# A Helical Minibinder for Erythromycin 3''-O-Methyltransferase

The target, erythromycin 3''-O-methyltransferase: MNLVHRLCCDSDRWAKEVKGQVLPWVLADVDLGDNALEIGPGYGAFLRVLVDKTPKLTAVEIDPAMARRLQERYGEQARIINSDGTDTGLPAEEFSSVVSFTMLHHVPTTELQDELFAEAYRVLRPGGVFAGSDGIPSLLFSILHFRDTCNPIPPADLPDRLRAAGFHDVEVEVQAGRQRWRAQKPKA

The starting binder, 64 residues long: SFEEFLRAGMKYKQLVAQLEKESDELIKKYGEDSKEVKANEEYYKPLFRIDIDELVRANDELNN

Predicted structure:
């Protein structure tokens, strides 16, 4: 993440937008249940709101410095784990929900993104939900990520990729340069 | 216009490169967590807000 983008993601303006618009939109039809996992919380703009929306929250963050910052700020409200979101080490079928916000485009390859989907599927209980949001491919999005990893998923591709990971009832919606998705692990 | 969008994009990219260069120099001299690095970041925050807002506005005009 370039330094400018980092400063924007750790801003009061972004925090207000997340709380007031983005998160309500993404979670409108999503039941987090009693045990949620957030993959890649970064500076915690979504995490800080999610702590009030579920009884139990875990977050996995790959960057050790970021994970320490999250632990200091949110460690009494959520369990913070410094680990790779593609291979978390968490138990299978532990979570009622898995969420990911504005982080998939920072995953450098399609293969690693699909590994993240497989890990989300693995740690979800039967009937659990995977939901989230991200940017979409555009010239604006590419410019904003100058000197940064930028691998946004085309919304047209996302349903089939989530289905390939085993999810069903997949829904993807695009609004204002963002996409949201939700997908369900089969009840079995 | 598309010309306005490209100009705004160029301004943004130049500012990103400028901040990164200055930050690298300050980190080398004072350390990553120093007051000097943080003060430089605070100076740039409003400038990047202006440039990002201009870029987004110009993009919205292209899609309208």
């Amino acid at each position: 993440m370039n330094l400018v983008h980092r400063l924007c993601c750790d801003s009061d303006r972004w925090a207000k937008e997340v709380k007031g618009q983005v998160l309500p939109w993404v979670l409108a039809d999503v039941d987090l249940g009693d045990n949620a996992l957030e993959i890649g919380p970064g500076y915690g703009a979504f995490l800080r709101v999610l702590v009030d929306k579920t009884p139990k929250l875990t977050a996995v963050e790959i960057d050790p410095a970021m994970a320490r910052r999250l632990q200091e700020r949110y460690g009494e409200q959520a369990r913070i784990i410094n680990s790779d979101g593609t291979d978390t080490g968490l138990p299978a079928e532990e979570f009622s929900s898995v969420v990911s916000f504005t982080m998939l485009h920072h995953v450098p390859t399609t293969e690693l993104q699909d590994e993240l989907f497989a890990e989300a599927y693995r740690v979800l209980r039967p009937g659990g939900v995977f939901a989230g949001s991200d940017g979409i491919p555009s010239l604006l999005f590419s410019i904003l990520h100058f000197r940064d990893t930028c691998n946004p998923i085309p919304p047209a591709d996302l349903p089939d990729r989530l289905r390939a990971a085993g999810f069903h009832d997949v829904e993807v919606e695009v609004q204002a340069g963002r996409q949201r998705w939700r997908a369900q692990k089969p009840k079995a | 216009s598309f010309e306005e969008f490209l100009r705004a994009g160029m301004k943004y990219k130049q500012l990103v490169a400028q901040l990164e260069k200055e930050s690298d120099e300050l980190i080398k001299k004072y350390g990553e967590d120093s007051k000097e690095v943080k003060a430089n970041e605070e100076y740039y925050k409003p400038l990047f807000r202006i440039d990002i807002d201009e870029l987004v506005r110009a993009n919205d005009e292209l899609n309208n």

The site joined two stretches of the target. Near the N-terminus, hydrophobic Leu3, Val4 and Leu7 lay alongside Arg6 and Arg13. Farther along the chain, helical Leu139, Leu140, Ile143 and Leu144 led into a loop bearing Phe146 and Arg147. The binder addressed this surface with two helices.

All structures and effects on binding described here came from computation, and none from experiment. Each candidate was compared with its parent, the best design up to that point. Residues below belong to the binder unless assigned to the target.

## A17Y/R49K

Ala17, in the first helix, grazed target Arg147, while Arg49, in the second, lay against target Arg13 despite their like charges. Carrying A17Y/R49K, the binder was predicted to attach less firmly.

Tyr17 met target Phe146 and Arg147, but Lys49 kept the repulsion without the packing, and Asp53 lost its salt bridge to target Arg13. Those losses may have outweighed the gain, though neither replacement was tested alone.

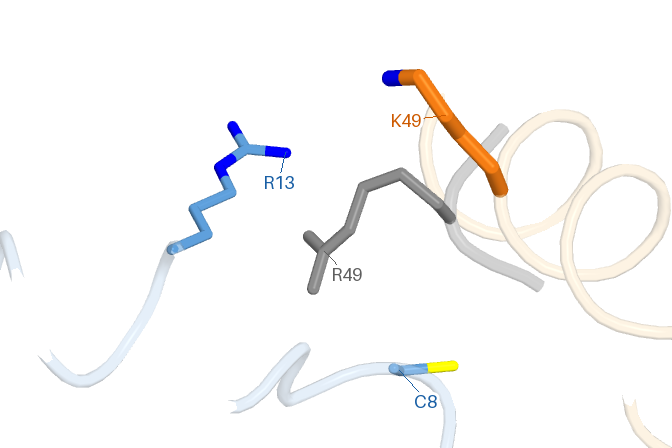
R49K beside target Cys8 and Arg13, with the old side chain gray, the new one orange and target residues blue. The close-ups each come from a single predicted structure, whose polar contacts are dashed; the text follows the consensus of the predictions, so the two can differ.

## N59L

Asn59, late in the second helix, rested on target Leu140. The N59L mutant looked like a large step backward in predicted binding, and no reliable bound arrangement emerged. Leucine would seem a natural partner for leucine, so the contact does not explain the result.

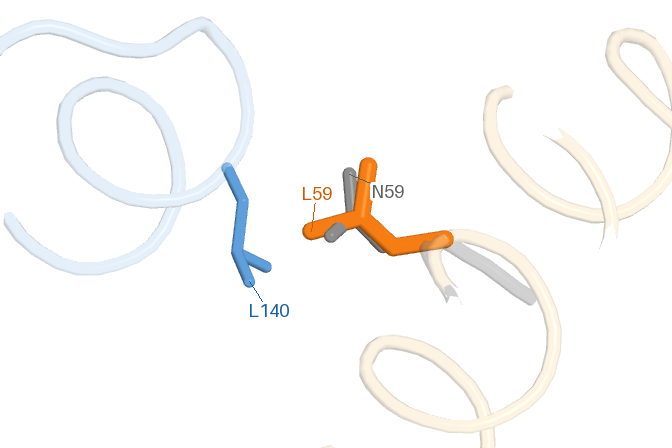
N59L overlaid on the parent's pose, near target Leu140.

## E41A/R49E

In the second helix, Glu41 formed a salt bridge with target Arg6 and touched target Leu7, while Arg49 leaned on target Arg13. E41A/R49E greatly weakened computed binding.

The candidate could not be placed with confidence. Alanine cannot keep the salt bridge, and an acid facing target Arg13 evidently offered no rescue, but either replacement could have been responsible.

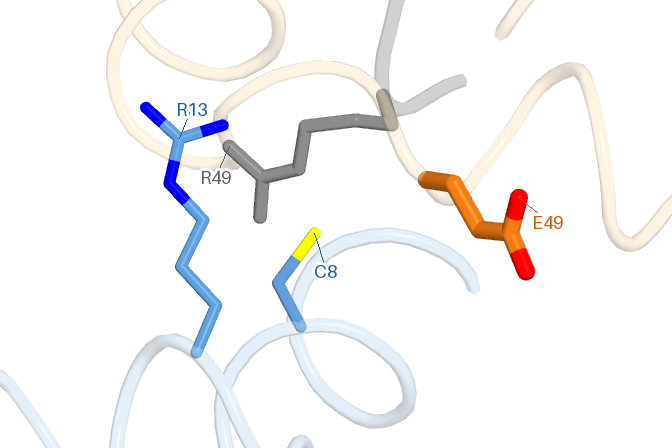
R49E superimposed on the parent's pose, with target Cys8 and Arg13.

## I52V

Ile52, in the second helix, sat against target Leu144. With I52V, modelled binding was impaired relative to the parent. Valine still reached the same leucine but, being one carbon smaller, probably filled the space less completely.

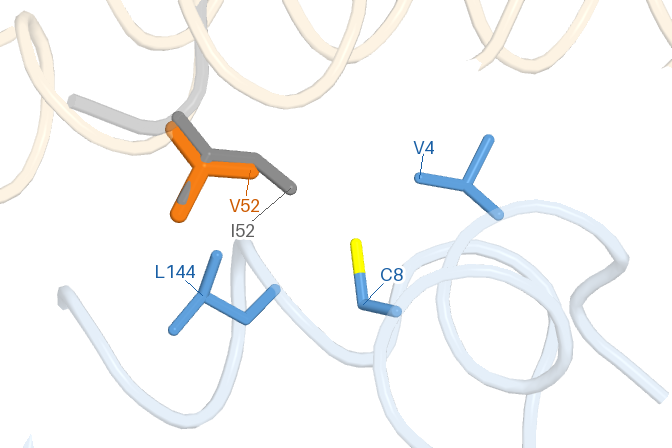
I52V among target Val4, Cys8 and Leu144.

## A17E/D53Y

Ala17 lay at the fringe of target Arg147, and Asp53 paired with target Arg13. Carrying A17E/D53Y, the binder was expected to hold the target far less firmly.

Its position on the target was uncertain. Removal of the Asp53 salt bridge is a plausible cause, although a contribution from Glu17 cannot be excluded.

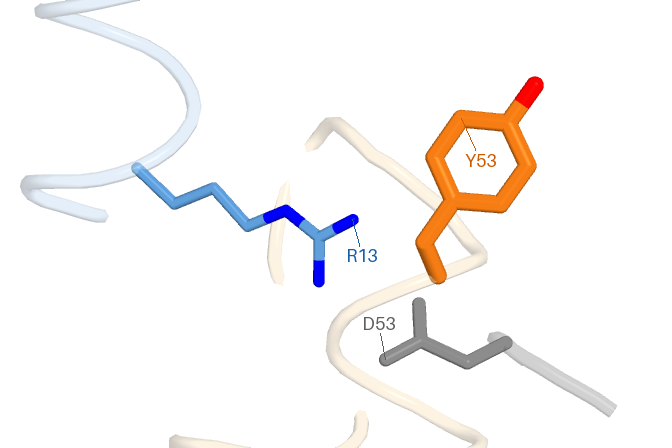
D53Y laid over the parent's pose, beside target Arg13.

## L19N

Leu19, in the first helix, contacted target Leu3. In predicted binding, the L19N mutant looked like a wash, and the parent was retained.

Asn19 scarcely reached that leucine, but Glu41 and Phe48 now met it, while some packing elsewhere lapsed. This redistribution may have offset the loss of a hydrophobic side chain.

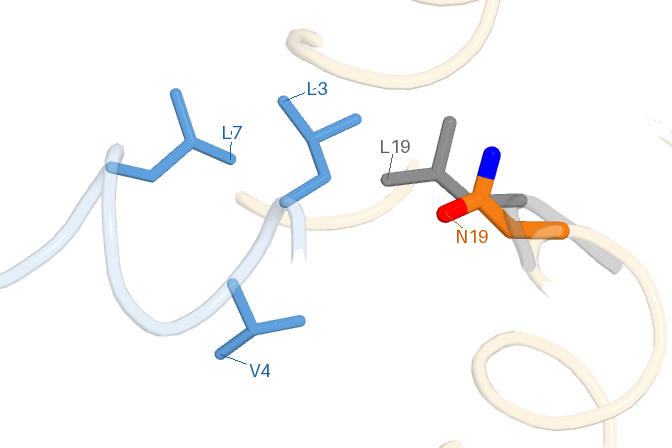
L19N facing target Leu3, Val4 and Leu7.

## K45M

Lys45, in the second helix, lay along target Leu7. K45M sharply weakened predicted binding and left no dependable model of the complex. Methionine approximates lysine's nonpolar stem, which suggests that the charged, hydrogen-bonding tip mattered.

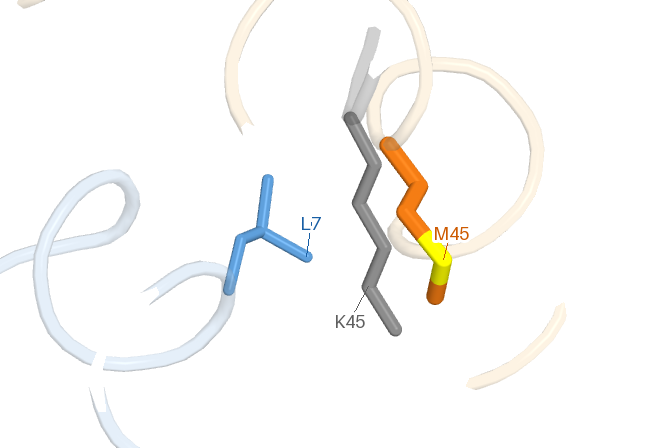
K45M next to target Leu7.

## F5S/D53L

Phe5, early in the first helix, covered target Leu139, Leu140 and Ile143, and Asp53 countered the charge of target Arg13. With F5S/D53L, computed binding was severely impaired relative to the parent.

No convincing placement was found. Serine cannot cover a hydrophobic patch, nor can leucine form an ion pair, but the two costs could not be separated.

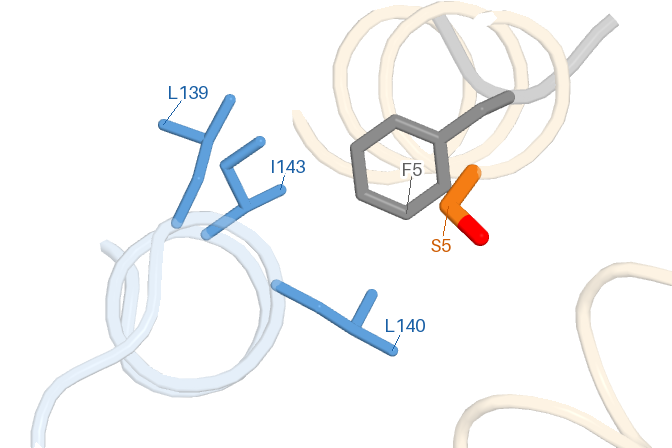
F5S with target Leu139, Leu140 and Ile143.

## K45I

Here Lys45, the neighbor of target Leu7, became isoleucine. Carrying K45I, the binder was predicted to attach much less firmly, with no well-defined binding mode. Both flexible and branched hydrophobic replacements had now fared badly, strengthening the inference that nonpolar contact alone was insufficient here.

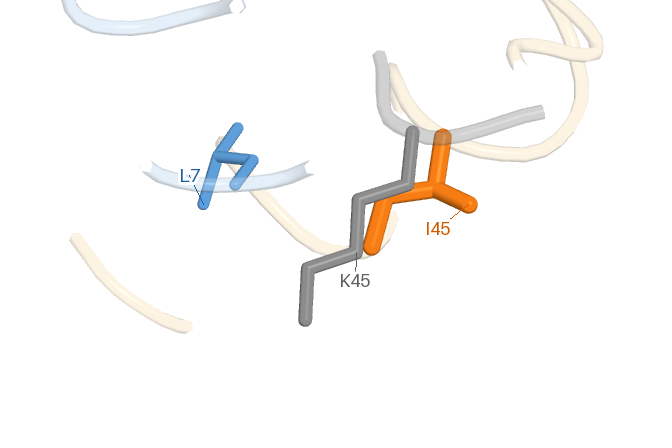
K45I overlaid on the parent's pose, beside target Leu7.

## R49E/I52L

Arg49 adjoined target Arg13, and Ile52 adjoined target Leu144. The R49E/I52L mutant looked like a major setback in modelled binding.

The complex was too uncertain for contacts to be read. Leucine preserves isoleucine's volume but moves its branch, so altered shape, reversed charge or both may have spoiled the fit.

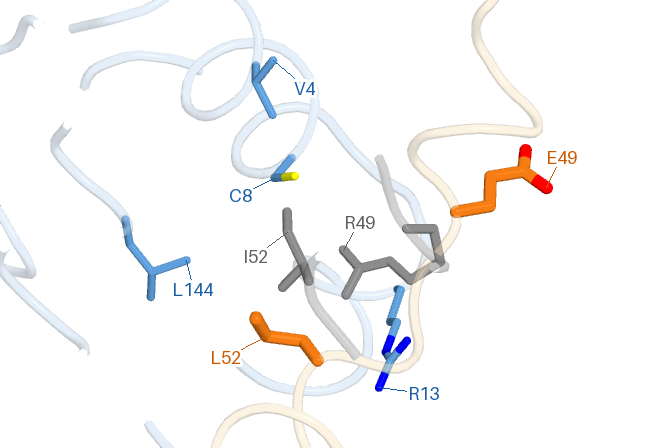
R49E/I52L laid over the parent's pose, with target Val4, Cys8, Arg13 and Leu144.

## V16I

Val16, in the first helix, nestled among target Asn2, Val4 and Phe146. V16I weakened predicted binding. Ile16 kept the two hydrophobic partners but lost target Asn2, suggesting that this junction between the target's two stretches accommodated an extra carbon poorly.

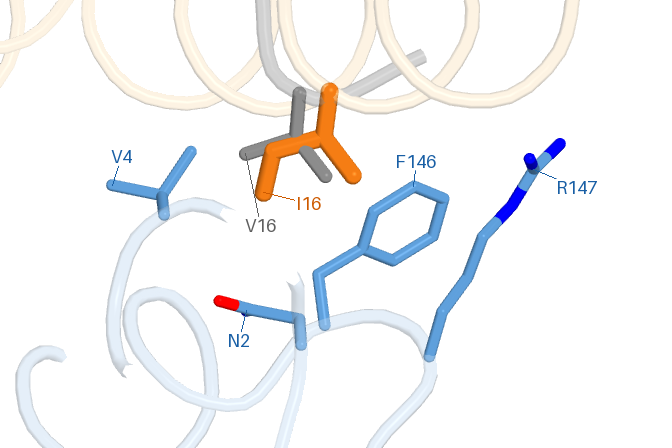
V16I amid target Asn2, Val4, Phe146 and Arg147.

## K13D

Lys13, in the first helix, stretched across target Ile143 and Phe146. With K13D, computed binding fell far below the parent's, and no trustworthy arrangement remained. Aspartate was probably too short and polar to substitute for lysine's hydrocarbon stem on that surface.

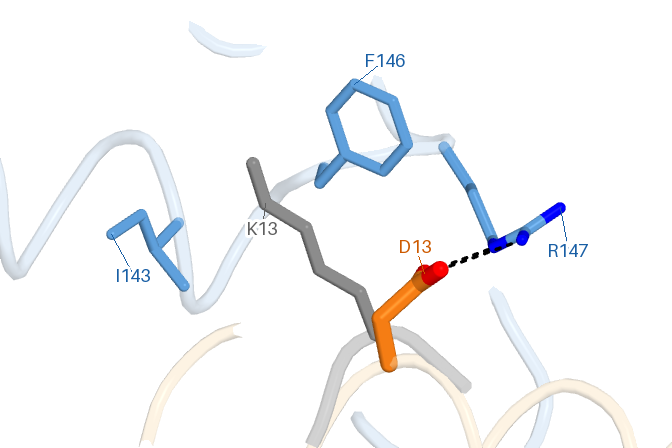
K13D near target Ile143, Phe146 and Arg147.

## F2W

Phe2, at the start of the first helix, only brushed target Leu139. Carrying F2W, the binder was expected to attach about as firmly, and the parent stood. The larger ring did settle against that leucine, but such peripheral contact apparently added little.

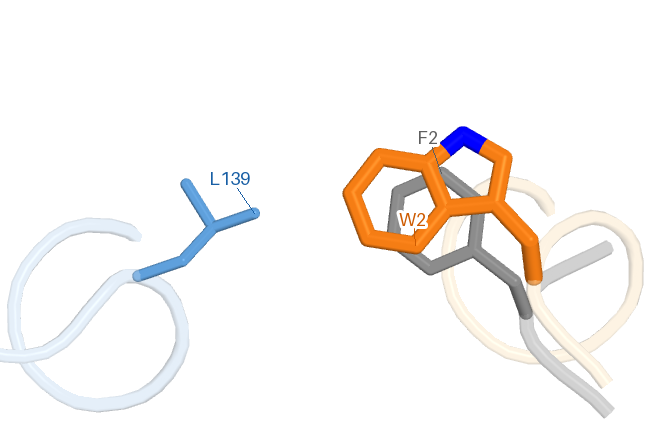
F2W beside target Leu139.

## A17E/R49E

Ala17 skimmed target Arg147, and Arg49 abutted target Arg13. The A17E/R49E mutant looked far poorer in predicted binding and could not be reliably positioned.

Placing acids near arginines was evidently not enough. Every candidate containing Glu49 had suffered, perhaps through lost packing or repulsion from nearby Asp53, though each carried a second replacement.

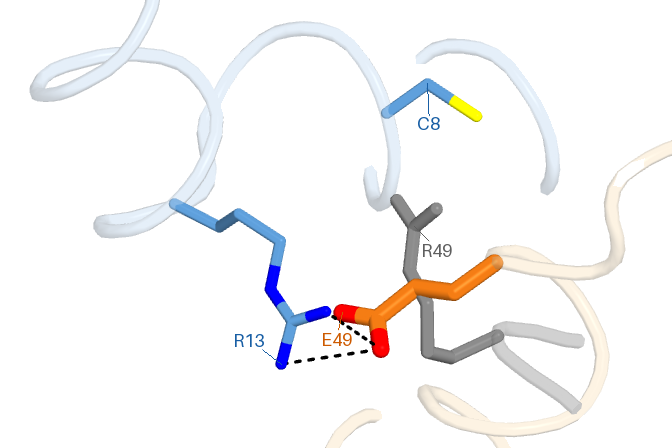
R49E with target Cys8 and Arg13.

## A17I/K45R

Ala17 made marginal contact with target Arg147, while Lys45 rested on target Leu7. A17I/K45R improved predicted binding, and this candidate became the parent.

Ile17 engaged target Phe146. Arg45 stayed against target Leu7 and added a hydrogen bond to its backbone, and Phe48 also reached that leucine. Arginine preserved the charged, hydrogen-donating tip that methionine and isoleucine lacked, but the gain could have come from either replacement or both.

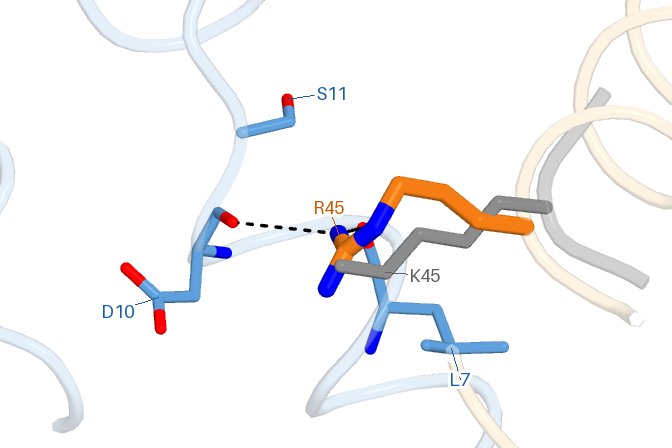
K45R alongside target Leu7, Asp10 and Ser11.

## L19F

In the new parent, Leu19 still touched only target Leu3. With L19F, modelled binding was improved, and the replacement was carried forward.

Phe19 spanned target Leu3, Val4 and Leu7. Ile27 also gained contact with target Leu3, while Tyr12 parted from target Val4. Since asparagine had been tolerated here, leucine had probably contributed little, whereas the aromatic ring could cover the patch.

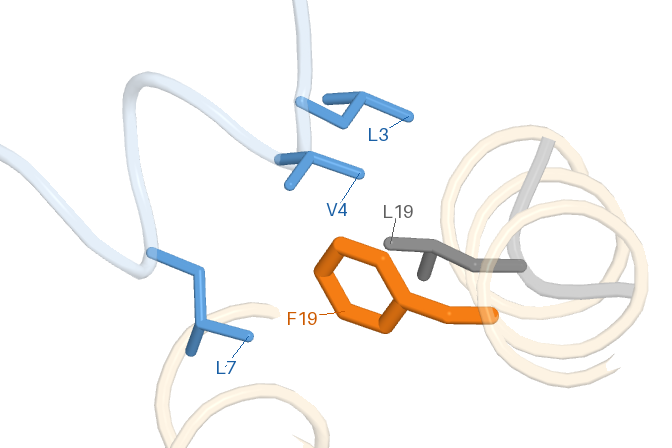
L19F against target Leu3, Val4 and Leu7.

## R49F

By now Arg49 made only glancing contact with target Arg13. Carrying R49F, the binder was predicted to attach more firmly, and the replacement was kept.

Phe49 fitted against target Cys8, Ser11 and Arg13, and the Asp53 salt bridge survived. Elsewhere, Glu20 reached target Val4 and Glu41 left target Leu7. Together with the lysine and glutamate candidates, this suggests that the position benefited more from a broad, neutral surface than from either charge.

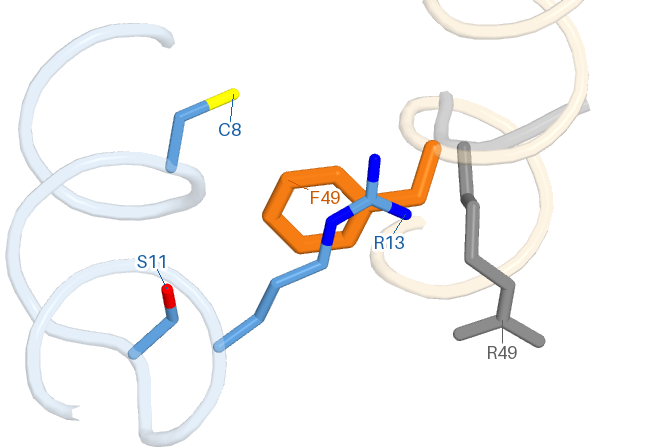
R49F with target Cys8, Ser11 and Arg13.

## The design carrying A17I/L19F/K45R/R49F

The best design overall, predicted to bind far better than the start and modelled with a confident interface: SFEEFLRAGMKYKQLVIQFEKESDELIKKYGEDSKEVKANEEYYRPLFFIDIDELVRANDELNN

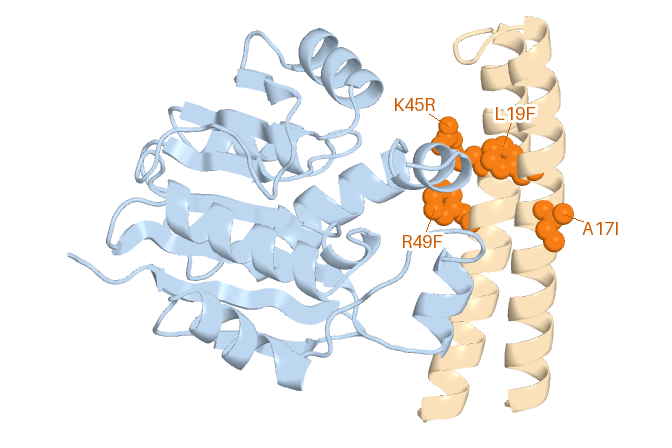
The final complex, with the target pale blue, the binder pale orange and the side chains of A17I/L19F/K45R/R49F as orange spheres.

## What the target asks of a binder

The predictions favored hydrophobic cover over both stretches of the site. Phe5, Tyr12, Ile52 and Leu55 covered the target helix from Leu139 to Leu144, with Tyr12 also hydrogen-bonding to the latter's backbone. Val16, Ile17 and the long side chain of Lys13 met target Phe146. Aromatic rings at binder positions 19 and 49, facing the target's N-terminal stretch, gave the individually isolated gains.

Charge was favored in particular places. Glu20 paired with target Arg147, Glu32 and Glu41 with target Arg6, and Asp53 with target Arg13, although no salt bridge was tested in isolation. Position 45 appeared to need a long, basic hydrogen-bond donor.

The predictions argued against nonpolar residues at binder position 45, aspartate at 13, leucine at 59, and even one carbon more at 16 or one fewer at 52. Less directly, the paired replacements discouraged giving up Phe5, Glu41 or Asp53, or adding acids at 17 and 49 merely because a target arginine lay nearby.